Student: A tryptophan in a loop marks this site on a Flavobacteriaceae glycosyl transferase family 28 C-terminal domain-containing protein.

The target is: MHVFYAHGGGLGHLTRISKLIKILEIPVNDVLIITPSTFTKYFKSYTFVKILWNETVAEWSNTIKNTIESYTITTFYVDTFPFGIKGELSSVYTAFPKLEYVYVSRVLKWQNYLDAIPVKTAIKFSKTIILEIMYDEHMIWIKNNSKKIKQIMLQNKQVSSISFHDKPYILIVHSGGKEDVLKICNRASNDYHNKPEIVMVVFTQVDINIKDSRILLHKDIYPVSQYFEHAEKIYTAAGFNSIQELQSYNDKHVVIPLNKLYDDQFFRYENRLKNDRLQ

The starting 94-residue minibinder is: MDDDIDFEEYGLDDDDRTYALVFRDILRRAKRAGPGAARAFARRFVALLAGNPDVSLGILDALLDFMDRNGIDDPEARAAIERMRARRRRSLRR

In silico complex, binder last:
């Protein structure tokens, strides 16, 4: 059994993990994901163990330990947060020191994260998978706490492109929250204030009311990458998956980086801009 | 002790829930350390949120309610939270 611990995220965490599982060629029946996410309905082929956001650190740790004891574990994958979101993995590492732990790393405001963790049990990952350019101090920690380091570029599937609408349209893609979706929609409405005939297709997982008659809101459509090719413009935040999935669409991708506690969308977007200029 | 945040009552998404977890844990530790420490931690958390123009109205409302339920009386922190609410509302109207 390959166990993925994914706490602290929404649809984007599951999307990233699913792409990694496919690249690692792990059979679907050998995958178990521990997550608080409500978006598991888009990934029904995997086994899920649910945790709740309002549970204690001890309750999260106990669920993880019970899962480890209930299965023959080949590899335990730790997504994003090497000690868990609040340190819940520290007692897991102490209880099961012989497991193969793999760290799946992405951009993380490293000092902000470390300041929130009360106990940092020593851990040496058998491997760390790096998915993007990281902070220097986070990379130093990875090098000191990993036996192997592997960089993986998540690949976009070649999918048949489909036009979502008969008229010219733009896409606005953001899963939530409501206020962030509104922010991105307002930017698109302002950019297109002189285009009354444009269709604005919004793909989201939240219920919102938008006062622009050009907007067509579509809740709970996933995935949406087949609609990118025929869109005139594509509006997103600078989340990991949005930046990764839209790599080949730079000329029509409008990016609105959002401030987050642990994720750094501005750092990620600046690195994309730097890399584009070098090519 | 009523130091939980009802994530469903305030409509908190996953990013908001991460903020709420950090706040709850900091305040639990601060309350055990005494009322002066609780005020200092609340002010540090408000300063953290003030550096984030994208903090949701839901998390700001949950923070005010939590301060009320736990007897955290800090007029400067309340004023800062109200300024953040006003700034966020202006941002959403544009």

Tutor: Structures and outcomes here are all computed, with no assay behind them. Each candidate is made from, and compared with, the incumbent, the best design so far.

Student: Binder D15 forms a salt bridge with target K260, and binder G58 grazes target E179. Is D15→W with G58→R positive, negative or null for predicted affinity?

Tutor: Strongly negative, most likely. No reliable pose emerges, so the starting design stays. Losing the bridge or adding bulk could be responsible.

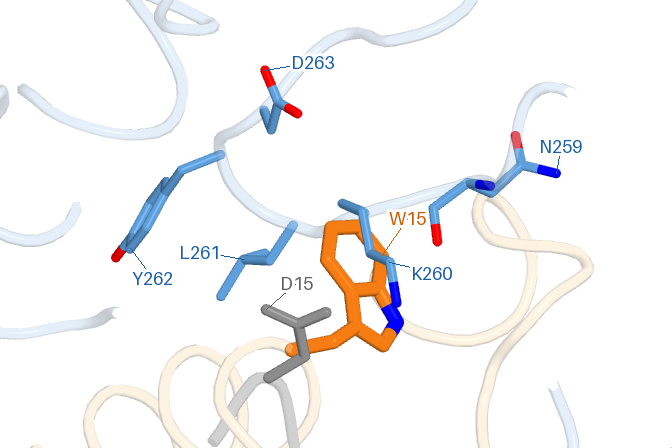
D15→W near target K260 and L261, with the old side chain gray, the new orange and target residues blue. Only one of the repeated predictions is pictured each time, with dashes for its possible hydrogen bonds; the text follows the consensus of the predictions, so the two can differ.

Student: Binder loop residue D54 pairs with target K183 and hydrogen-bonds to target N259. What consequence does D54→N have?

Tutor: Predicted binding becomes much weaker, with no dependable pose. Asparagine keeps the size but drops the charge, suggesting that the salt bridge matters despite target D180 nearby.

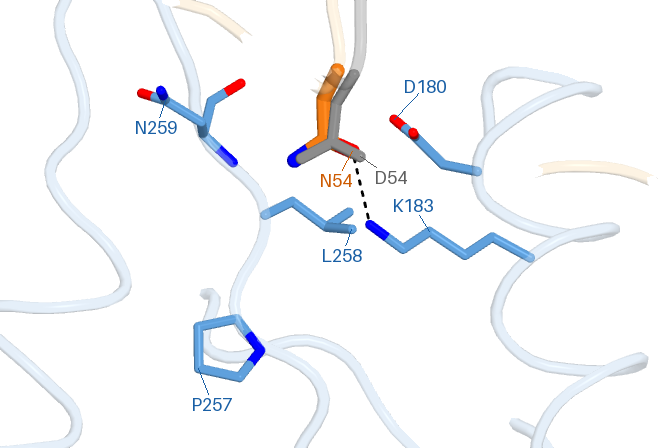
D54→N beside target D180, K183 and N259.

Student: Binder D4 has no steady contact, while the backbone of terminal R94 bonds to target N190. How do you classify D4→Y with R94→Q?

Tutor: Enhancing, by prediction, and this becomes the incumbent. Y4 rests against target N54, which also gains a hydrogen bond from binder I5's backbone; Q94 only brushes target N186. The ring may secure the binder's opening loop, though neither mutation is tested alone.

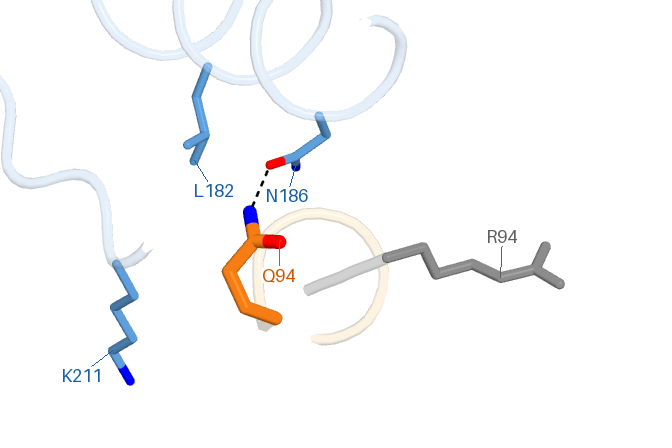
R94→Q near target L182 and N186.

Student: Binder Y4 touches target N54, and R17, in helix 1, lies against that target tryptophan, W53. Is binding impaired by Y4→D with R17→I?

Tutor: Yes, severely in the prediction, and the binder has no trustworthy placement. Both mutations face the same target loop, so either might loosen it from the binder.

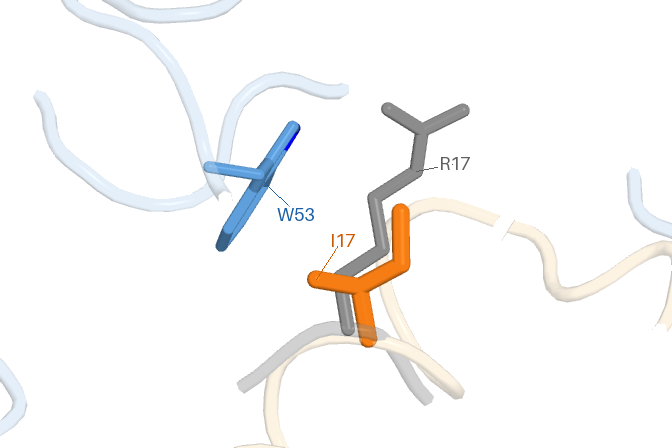
R17→I beside target W53.

Student: Binder I59, in helix 3, makes no steady target contact. How does I59→V rate?

Tutor: Positive for predicted affinity, so it is kept. Valine makes no steady contact either, and binder T18 loses its packing against target I85. The contacts don't explain this gain.

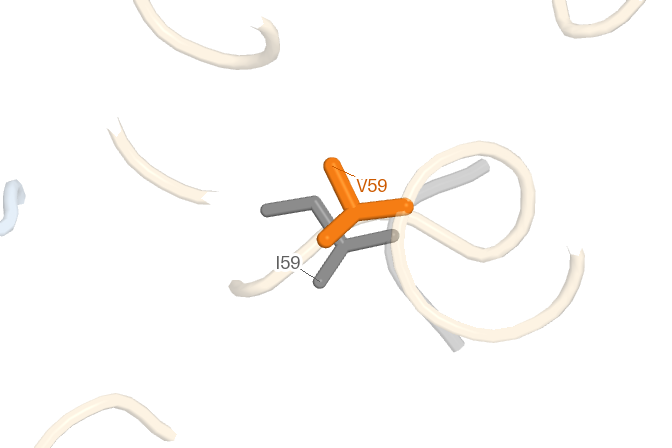
I59→V, with no target residue close enough to draw.

Student: Binder D14 nestles against target G9, G10 and W53, bonding to G10's backbone; binder S56 skims target E179. What follows from D14→A with S56→Y?

Tutor: Modelled binding becomes far weaker, without a credible pose. Alanine cannot make that hydrogen bond and tyrosine may crowd its loop, but their effects aren't separable.

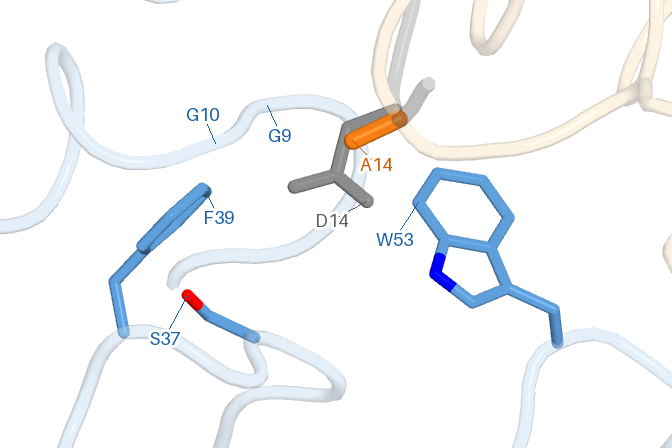
D14→A near target G9, G10 and W53.

Student: Binder R44, in helix 2, bonds to target D115's backbone, and R88, in helix 4, pairs with target E179. Is R44→L with R88→G enhancing, neutral or detrimental?

Tutor: Highly detrimental, as computed, leaving the pose uncertain. Neither replacement can make those polar contacts, and glycine may also destabilize the helix.

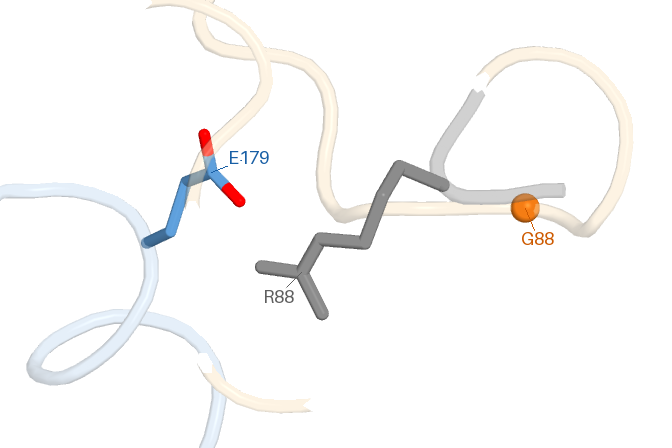
R88→G near target E179.

Student: With binder R17 on target W53 and binder R44 at target D115, does R17→I with R44→E impair binding?

Tutor: Yes, predicted binding falls sharply. I17 still touches W53, but E44 has no steady contact, and binder D14 and L21 lose target G10 and W60 respectively. Repulsion from D115 is plausible, though R17→I appears in both poor candidates that test position 17 and may share the blame.

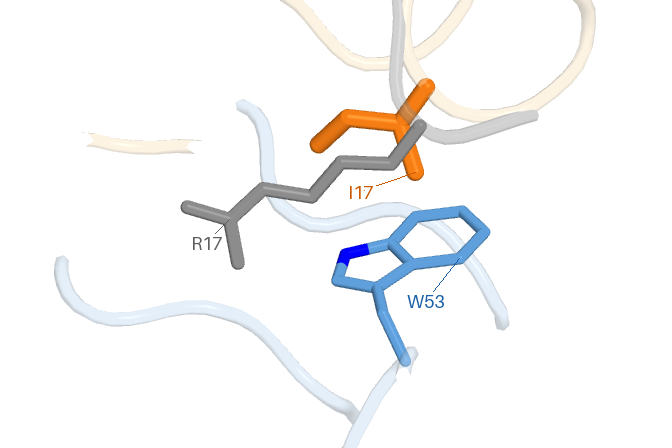
R17→I and target W53.

Student: Binder Y19, in helix 1, lies against target K260 and L261, bonding to the latter's backbone; binder Q94 now lacks a steady partner. How would you rate Y19→Q with Q94→R?

Tutor: Positive, the prediction says, and both carry forward. Q19 keeps only the L261 packing. Binder T18 gains a bond to target G8's backbone, and binder V22 and L48 meet target Y262 and L261, although D14's bond to target G10 goes. A smaller residue at 19 may let the helix settle differently.

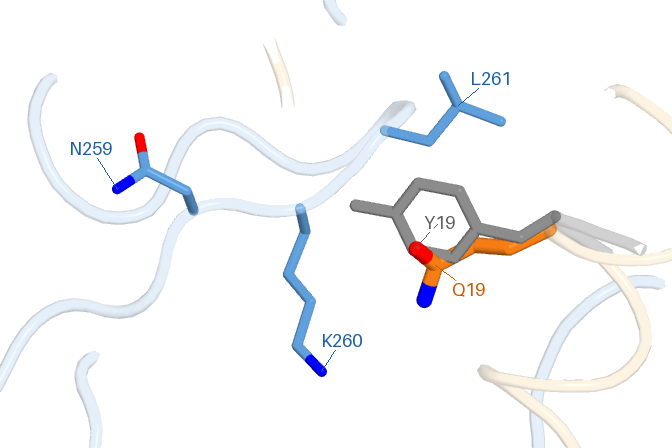
Y19→Q beside target K260 and L261.

Student: Binder D14, early in helix 1, still touches target G9, G10 and W53. What does D14→K do?

Tutor: Expected binding becomes much weaker, and no convincing pose remains. The incumbent already lacks the G10 hydrogen bond, so lysine's length or charge is the likelier problem. A short acidic side chain may suit the backbone amides of this glycine loop, which also fits the alanine candidate.

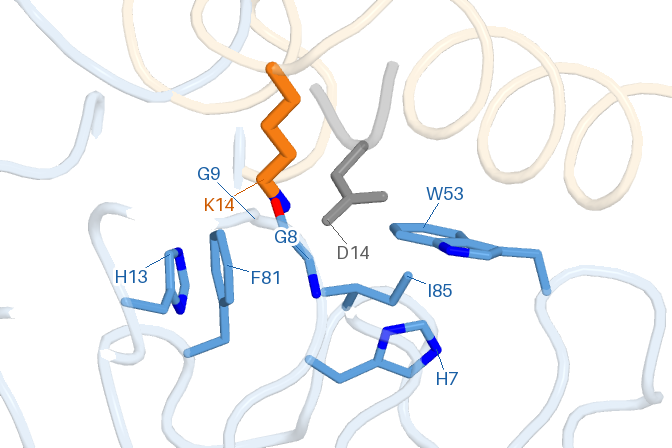
D14→K among target G8, G9 and W53.

Student: Binder Q19 touches target L261, and binder loop residue P53 touches target N259. How do you classify Q19→E with P53→K?

Tutor: Enhancing for modelled affinity, giving a new incumbent. Both contacts persist, and E19 adds a hydrogen bond to L261's backbone. Binder L48 reaches target N112, while binder D54 gains packing on target L258, nears D180 and loses a bond to N259. Glutamate is a good hydrogen-bond acceptor, but a loop freed of proline could also contribute.

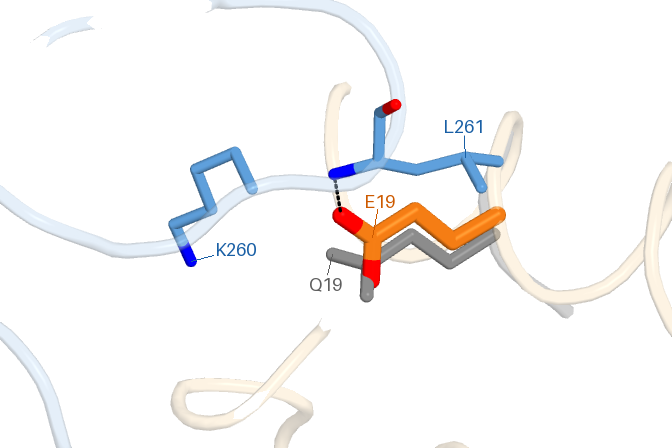
Q19→E beside target K260 and L261.

Student: In helix 1, binder D25 forms a salt bridge with target K86, and binder R28 sits near that same positive charge. Is binding impaired by D25→E with R28→E?

Tutor: Yes, greatly, according to the prediction. E25 touches K86 without the bridge, E28 has no steady contact, and binder K53 and D54 lose packing on target N259 and L258. New contacts elsewhere, including binder R88 pairing with target E179, don't compensate. Geometry may count for more than extra negative charge.

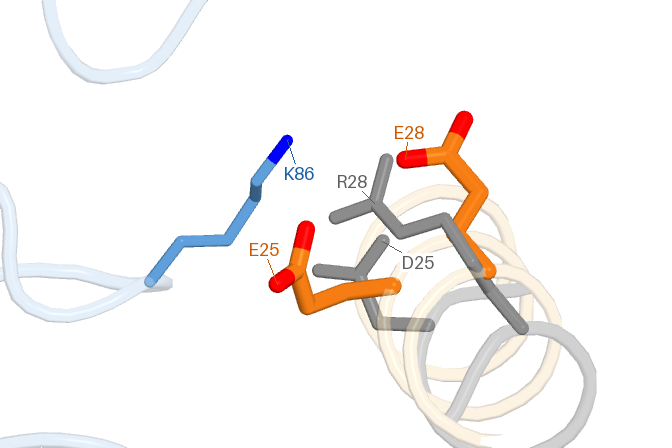
D25→E and R28→E near target K86.

Student: Binder E19 and F23 both touch target L261, with E19 bonding to its backbone. Is E19→R with F23→N positive, negative or null?

Tutor: Very negative for predicted affinity, with no reliable placement. Arginine's side chain cannot replace an acceptor, and asparagine offers leucine little nonpolar surface; either could explain it.

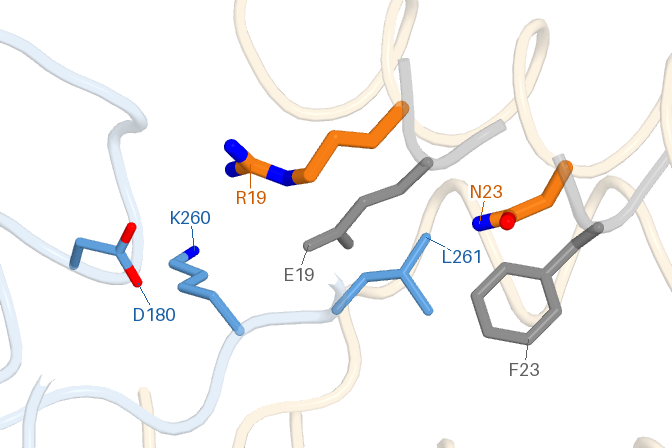
E19→R and F23→N near target K260 and L261.

Student: Binder L21, in helix 1, contacts target W53 and W60; binder L92, in helix 4, contacts target E179 and L182. What is the consequence of L21→A with L92→V?

Tutor: Computed binding becomes far weaker. A21 leaves both tryptophans and just grazes target K86, V92 retains only E179, and binder D25 loses its salt bridge. The shorter side chains probably cover too little nonpolar surface, even with binder T18 now touching W53.

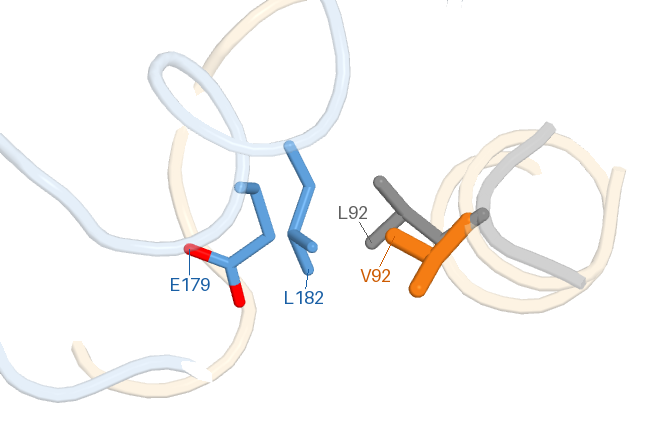
L92→V near target E179 and L182.

Student: Which design comes out best?

Tutor: The incumbent carrying D4→Y, Y19→E, P53→K and I59→V. Its predicted interface is confident and ranks far above the start: MDDYIDFEEYGLDDDDRTEALVFRDILRRAKRAGPGAARAFARRFVALLAGNKDVSLGVLDALLDFMDRNGIDDPEARAAIERMRARRRRSLRR

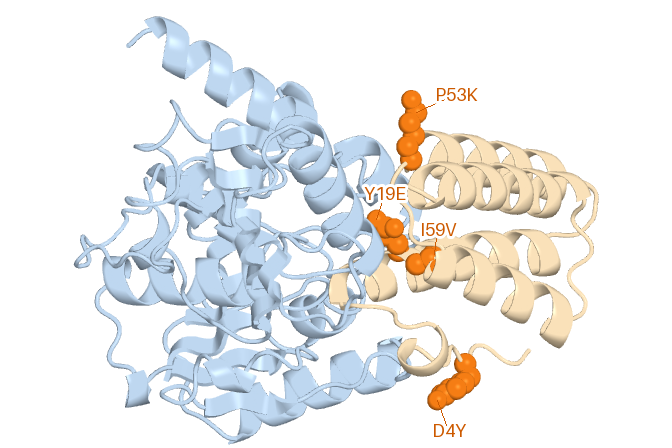
The final complex, with the target pale blue, the binder pale orange and side chains differing from the start as orange spheres.

Student: What does this target want from a binder?

Tutor: The predictions favor a helix 1 spanning two nonpolar patches: binder L21 and R17 at target W53, helped by loop aromatics F7 and Y4 around target N54, and binder V22 and F23 at target L261, with an acceptor such as E19 for its backbone. They favor aspartates at binder 14, 25 and 54, facing the target's glycine loop, K86 and K183 respectively, along with binder R44 at target D115 and leucine at binder 92.

The clearest things to avoid are lysine at 14 and neutral asparagine at 54, each tested alone. Paired mutations argue more tentatively against shrinking the contacting leucines, making 23 polar, lengthening 25 or replacing the interface arginines.